Fitting a minibinder to a GFA family protein

The starting design is an 84-residue helical minibinder that lays two helices against its target, a GFA family protein from Alphaproteobacteria.

Target: MSRDAHTGGCQCGAVRYRIAGGVEHTSVCHCRMCQKATGGLFGAFATAPTGSITWTRGAPAYFQSSTLAKRGFCPACGTPLSFVWNDETTSFTFGSFDDPAVLEVDFALAPECAHPALDTLPAVRSRPIAKLDAEKTAYAGMENFQHPDHDTDHWPEREEP

Starting binder: GIQEEMNSFLERLKEAIKKEDKEELKELGSELSEFLHKNKENMTKEQKKDFYEKFKSIVESSEYGKKSFLLKFLVKYIAFFLEQ

Computed backbone of the complex, before any changes:
Amino acid sequence: MSRDAHTGGCQCGAVRYRIAGGVEHTSVCHCRMCQKATGGLFGAFATAPTGSITWTRGAPAYFQSSTLAKRGFCPACGTPLSFVWNDETTSFTFGSFDDPAVLEVDFALAPECAHPALDTLPAVRSRPIAKLDAEKTAYAGMENFQHPDHDTDHWPEREEP
Amino acid sequence: GIQEEMNSFLERLKEAIKKEDKEELKELGSELSEFLHKNKENMTKEQKKDFYEKFKSIVESSEYGKKSFLLKFLVKYIAFFLEQ
């Protein structure tokens, strides 16, 4: 559990946040709602006091996912950002953090819904990738439109026509 | 049985709060979720309500519990899960 400040946001950079004073706890949730909301095998969340959170650019849109909870996402690019079910805390997806590797998982929820691949995932082998001539592959010329993993004064750095 | 597991959970909670044992509370979080899912269909509505009220009372009766966002999260998780 880190007491350092954290920053994060959506993939396109339209919505960003800052968490002062660290996170209180982290969890993974295997329920179907979290799977659908995040598009992964489970949702992973870091929870912080609402009073320690500043939206430093834009604001999320919300889907009322149940009578008790709403889920925040970027209205421009769809990145899942948050889960809110009370006035005291906000939970943020691990993937929206600028440096998610600092987050440890404190506990797990809804194990009955856990995707069965999780039992074998560490043993799944990557196929060896033959060396690719980068100048001759489909990746040549690709531009990455993702916001960097740190705060920016503005984004994108140049405006679209 | 279920009642004995419930009582054991509540005693572990009391002890972890008394010691302010954050690592035990994290383990309790995972084990609580497993316990509830394993036993949901075998708990009566009265057992569910009783467990929730006792868990909540233990958390709210201590200064550490009242200020712990993890423990407040767990109280709300139990309420949400057991009302399903």

Binder helix 2 follows the target from D106 to E112, hydrogen-bonding to its backbone. Helix 5 sets mostly hydrophobic side chains against a surface that includes target W85, F107 and L109. Nothing here has been assayed: every structure and binding effect is a model's prediction. Each variant is built on, and compared with, the best design so far, called the template.

1. Problem: What does E34L/F73S do to the starting design? Solution: The modelled interface deteriorates sharply, leaving no reliable placement. Binder E34 originally touches target P111, while F73 nestles among target H25, W85, F107 and L109. Serine probably leaves that hollow unfilled, though either swap could contribute.

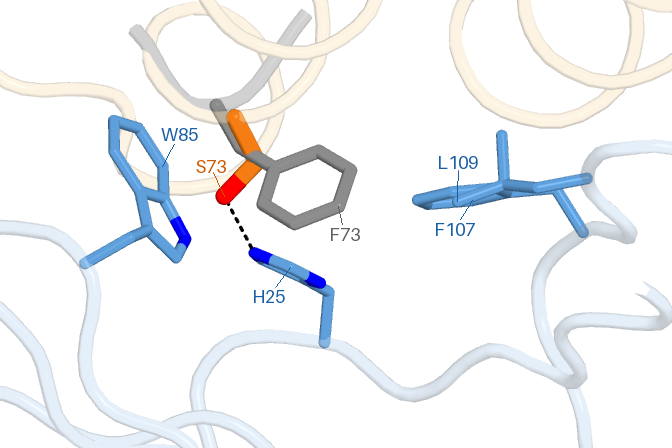
F73S beside target H25, W85, F107 and L109, with the old side chain gray, the new orange and the target's residues blue. Only one of the repeated predictions is pictured each time, with dashes for its possible hydrogen bonds; the text goes by what most predictions agree on, which may be fewer bonds.

2. Problem: How does F69V/L70I/Y77H/F80M fare? Solution: It scores far below the template and docks uncertainly. The binder gives up large rings at F69, Y77 and F80, which cover target P49, L109 and W85 respectively, so thinner packing along helix 5 is a plausible cause.

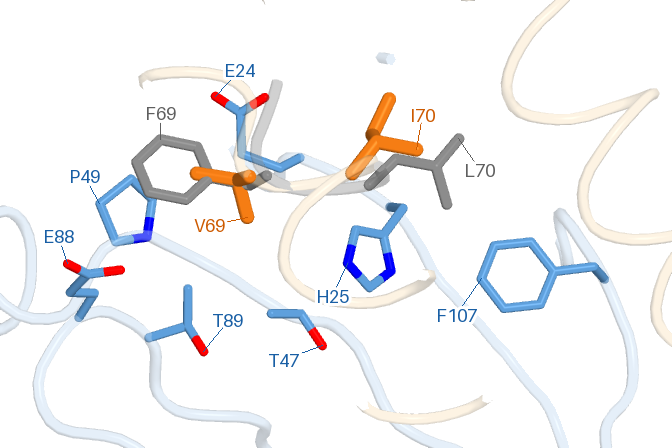
F69V/L70I near target E24, H25, P49, T89 and F107.

3. Problem: What about F69L/L70M? Solution: The pair is predicted to be tolerated, without gain, so the template stays. Binder L69 still meets target E24, P49 and T89, M70 keeps target H25 and F107, and binder L74 now reaches F107 too. These hydrophobic replacements apparently do much the same job.

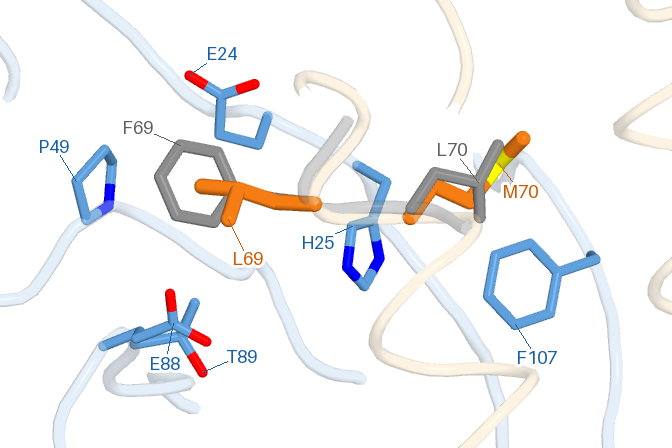
F69L/L70M with target E24, H25, P49, T89 and F107.

4. Problem: Where does K26H/E34V/H37N/L70Y land? Solution: Far behind in the prediction, with no dependable docking. In the template, binder K26 forms a salt bridge with target D106, and H37 hydrogen-bonds to target E112. Shorter replacements may miss those partners, while tyrosine may crowd target H25 and F107.

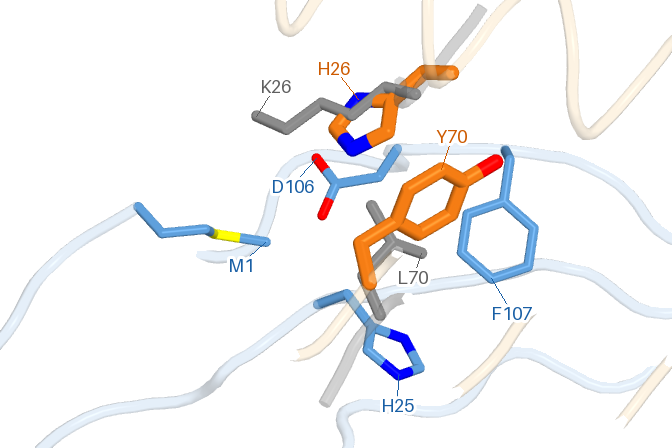
K26H/L70Y near target H25, D106 and F107.

5. Problem: How does the model judge K26R/F69V/F73Q/F80L? Solution: Predicted affinity decreases steeply, and the binder's position becomes unclear. Arginine preserves the charge facing target D106, but helix 5 sheds aromatic surface, and polar glutamine seems poorly suited to target W85, F107 and L109.

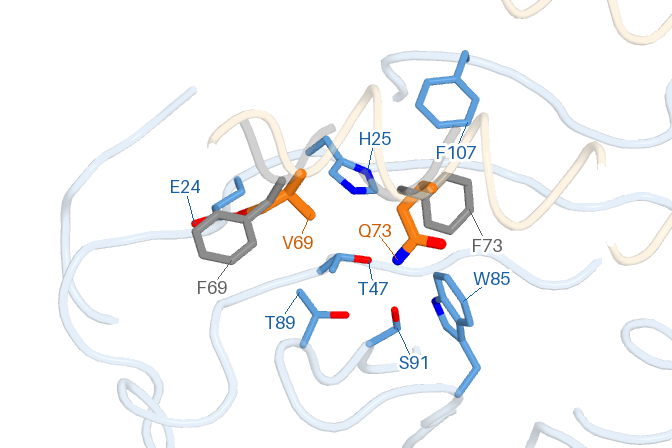
F69V/F73Q among target E24, H25, W85, T89 and F107.

6. Problem: What follows from K26M/S33A/F69L/L70N? Solution: The set is predicted to be severely damaging, with no trustworthy complex. F69L is tolerated in variant 3, so suspicion falls on losing the charge beside target D106, the hydroxyl near target A110, or the hydrophobic cover on target F107.

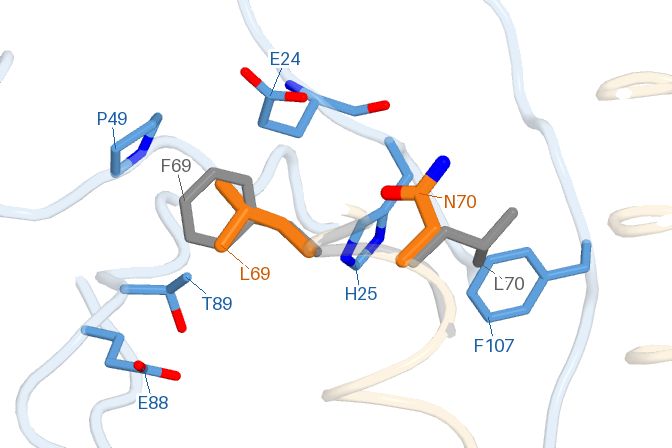
F69L/L70N, laid onto the template's pose, near target H25, P49 and F107.

7. Problem: What is the effect of S30L/K76R? Solution: It scores far below the template, without a settled binding mode. Binder S30 and K76 originally hydrogen-bond to the target backbone at A108 and W85. Arginine can still donate such a bond and leucine's side chain cannot, making S30L the likelier culprit.

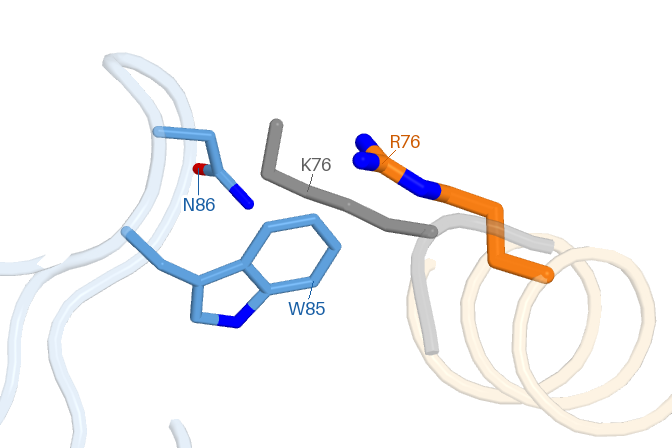
K76R beside target W85 and N86.

8. Problem: How does S30W/H37I/L70Q/F73L compare? Solution: The modelled interface deteriorates badly, and no clear arrangement emerges. Tryptophan may be too large beside target A108, isoleucine cannot hydrogen-bond to target E112, and the helix 5 swaps offer target F107 less hydrophobic surface.

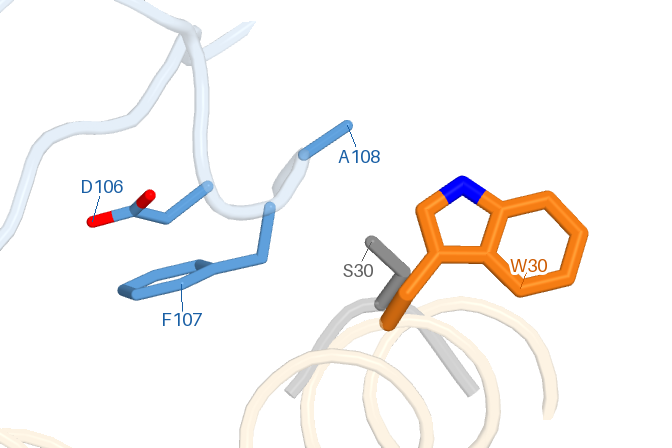
S30W, overlaid on the template's pose, beside target D106, F107 and A108.

9. Problem: What happens with S33W/L70G/F73W/Y77A? Solution: It comes out far behind, and the model cannot place it reliably. The swaps add bulk at binder positions 33 and 73 and strip it from 70 and 77, probably spoiling the fit around target F107 and L109.

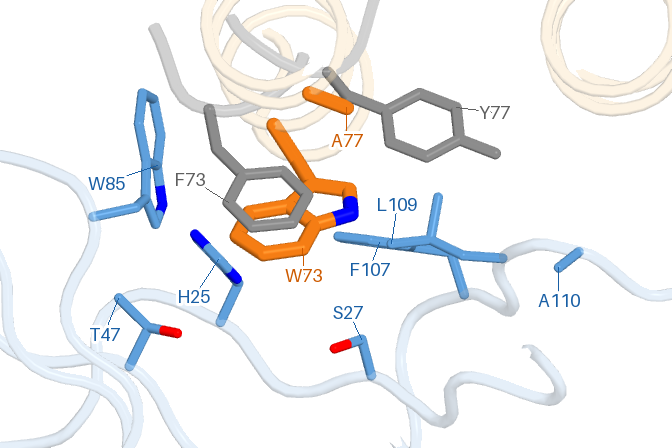
F73W/Y77A near target H25, W85, F107 and L109.

10. Problem: How does F69Y/K76R fare? Solution: The modelled interface improves, and this becomes the template. Binder Y69 retains target E24, P49 and T89. R76 keeps its packing and backbone hydrogen bond with target W85 and extends to N86. That longer reach may help, though neither swap is tested alone. The result also points further toward S30L in variant 7.

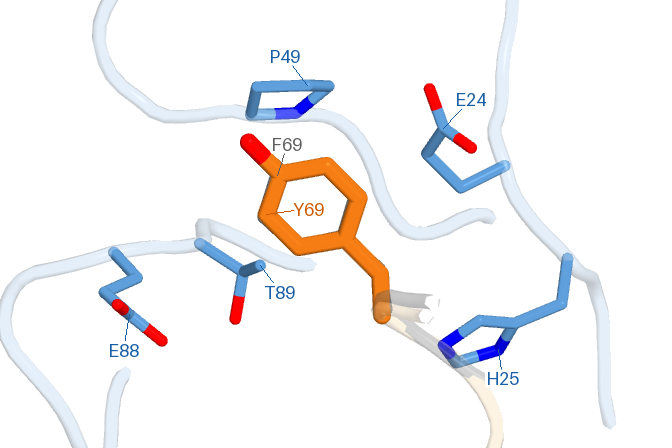
F69Y beside target E24, P49 and T89.

11. Problem: What does E34L/Y77Q do? Solution: Predicted affinity decreases greatly. Binder L34 still touches target P111, but Q77 meets only target L109, where the template's tyrosine also covers W85. Binder S30 and R76 lose their backbone hydrogen bonds, and H37 leaves target A110, suggesting that both helices sit less snugly.

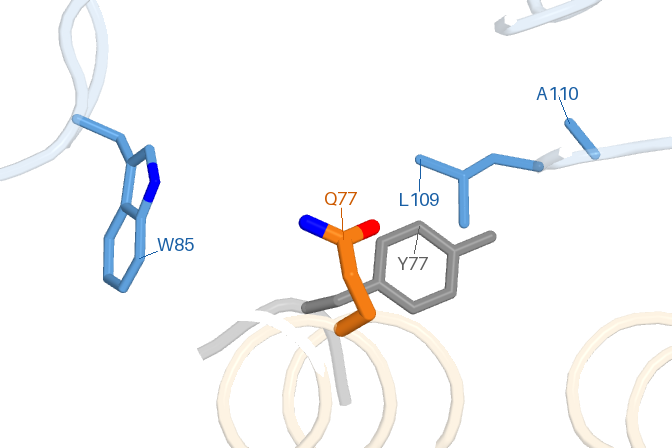
Y77Q with target W85, L109 and A110.

12. Problem: Where does G29A/E34R/K38L/R76W land? Solution: Ahead in the prediction, so all four swaps carry forward. Binder A29 rests its added methyl on target F107. W76 spreads over target L68, A69, F83 and W85, hydrogen-bonding to the L68 backbone. Contacts at binder positions 34 and 38 hardly change. The new packing may outweigh binder F73 leaving target H25, and binder Y77 and F80 leaving target W85.

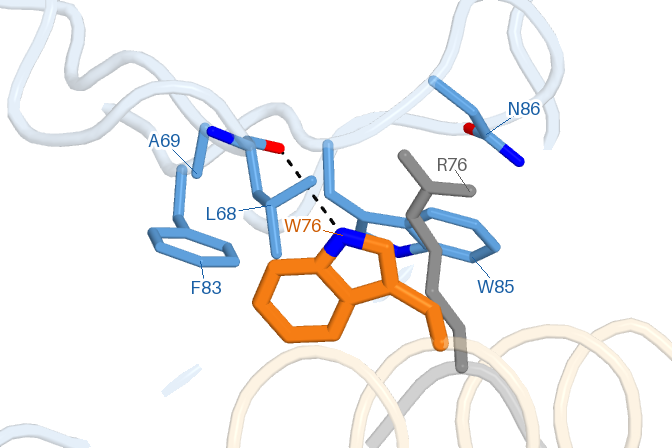
R76W among target L68, A69, F83, W85 and N86.

13. Problem: What about K26R/A29G/R34K/W76Q? Solution: It scores below the template. Binder R26 and K34 preserve their contacts, but G29 loses target F107. Q76 hydrogen-bonds to target W85 and N86 while abandoning L68, A69 and F83. Binder F73, Y77 and F80 regain their earlier contacts, apparently without making up the difference.

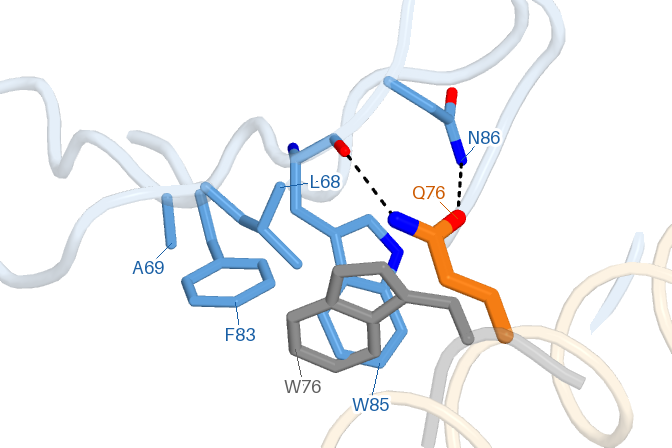
W76Q among target L68, A69, F83, W85 and N86.

14. Problem: How does the model judge K26F/F73W/Y77Q/E83F? Solution: The combination is predicted to be damaging. Binder F26 gains packing on target H25 and F107 but forfeits the D106 salt bridge, while W73 keeps the same neighbours. Binder Q77 and F83 make no lasting contact, and F80 leaves target L68. Lost charge pairing and looser helix 5 packing could both matter.

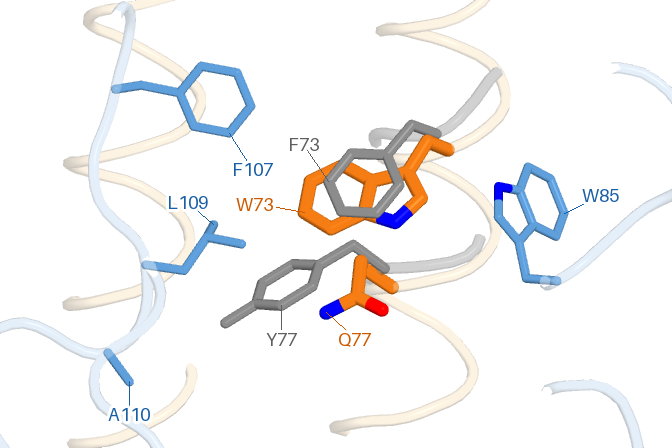
F73W/Y77Q near target W85, F107, L109 and A110.

15. Problem: What follows from Y69V/L70E/W76F/Y77L? Solution: The modelled interface deteriorates drastically, leaving the docking uncertain. Glutamate brings a charge toward target F107, phenylalanine lacks tryptophan's donor for the target L68 backbone, and smaller side chains face target P49 and L109. Any of these might contribute.

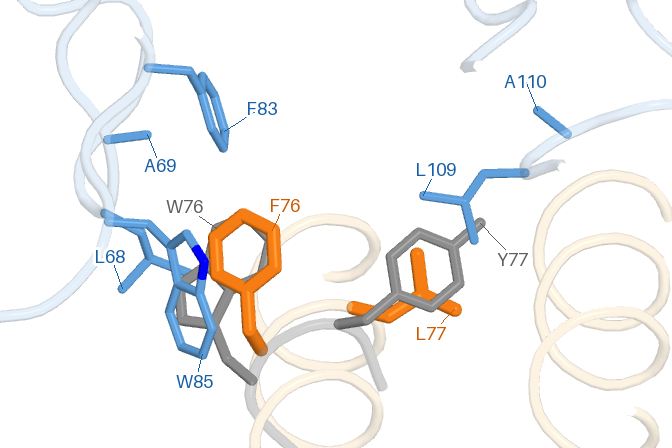
W76F/Y77L near target L68, F83, W85 and L109.

16. Problem: What is the effect of I2V/S30T/W76R/E83L? Solution: Predicted affinity increases, giving a new template. Binder T30 keeps the backbone hydrogen bond to target A108 and adds packing there. R76 trades tryptophan's broad patch for target W85, N86 and a salt bridge with E88. Binder L38, F73 and F80 pick up target E112, H25 and W85 respectively, while L70 leaves H25. Binder V2 and L83 make no persistent contact, so T30 and R76 are the likelier contributors.

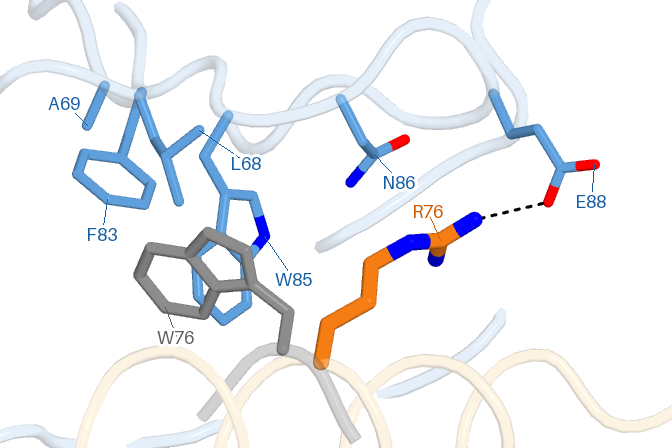
W76R beside target L68, W85, N86 and E88.

17. Problem: How does K72L/F73W compare? Solution: It scores far below the template. Binder L72 loses lysine's salt bridge with target E88, whereas W73 still meets target H25, W85, F107 and L109. The missing charge pair is the visible change, though the larger ring may also fit poorly in ways the contacts do not reveal.

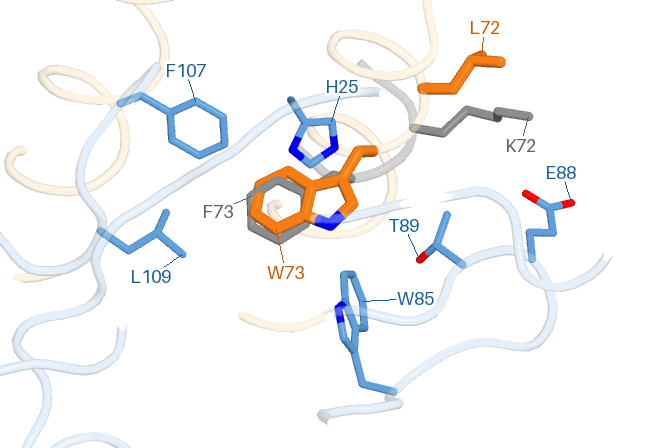
K72L/F73W with target H25, W85, E88, F107 and L109.

The best design is variant 16, which builds on variants 10 and 12 and comes out far ahead of the start in the prediction. Its net swaps are I2V/G29A/S30T/E34R/K38L/F69Y/K76R/E83L.

Final binder: GVQEEMNSFLERLKEAIKKEDKEELKELATELSRFLHLNKENMTKEQKKDFYEKFKSIVESSEYGKKSYLLKFLVRYIAFFLLQ

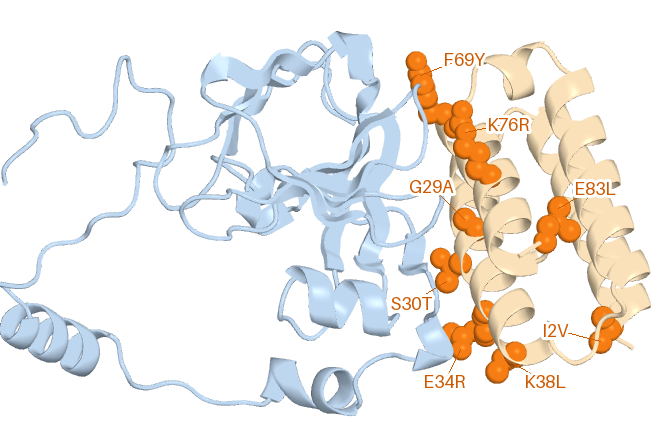
The final complex, with the target pale blue, the binder pale orange and side chains that differ from the start as orange spheres.

What does this target want? Because the swaps come in groups, the lessons for single positions are inferences. On binder helix 5, the predictions favor F73, Y77 and F80 over the hydrophobic surface around target W85, F107 and L109; every variant replacing one of them falls behind. They also favor leucine or methionine at binder position 70 and an aromatic ring or leucine at 69. Position 76 accommodates tryptophan reaching toward target L68 or, in the best design, arginine joining binder K72 at target E88.

On helix 2, the predictions favor binder K26 opposite target D106, H37 beside target E112, and small residues along the target backbone: alanine at 29, threonine or serine at 30, and serine at 33. They argue against bulk at 30 or 33, polar or tiny residues at 70 or 73, and removing the positive charge at 26 or 72.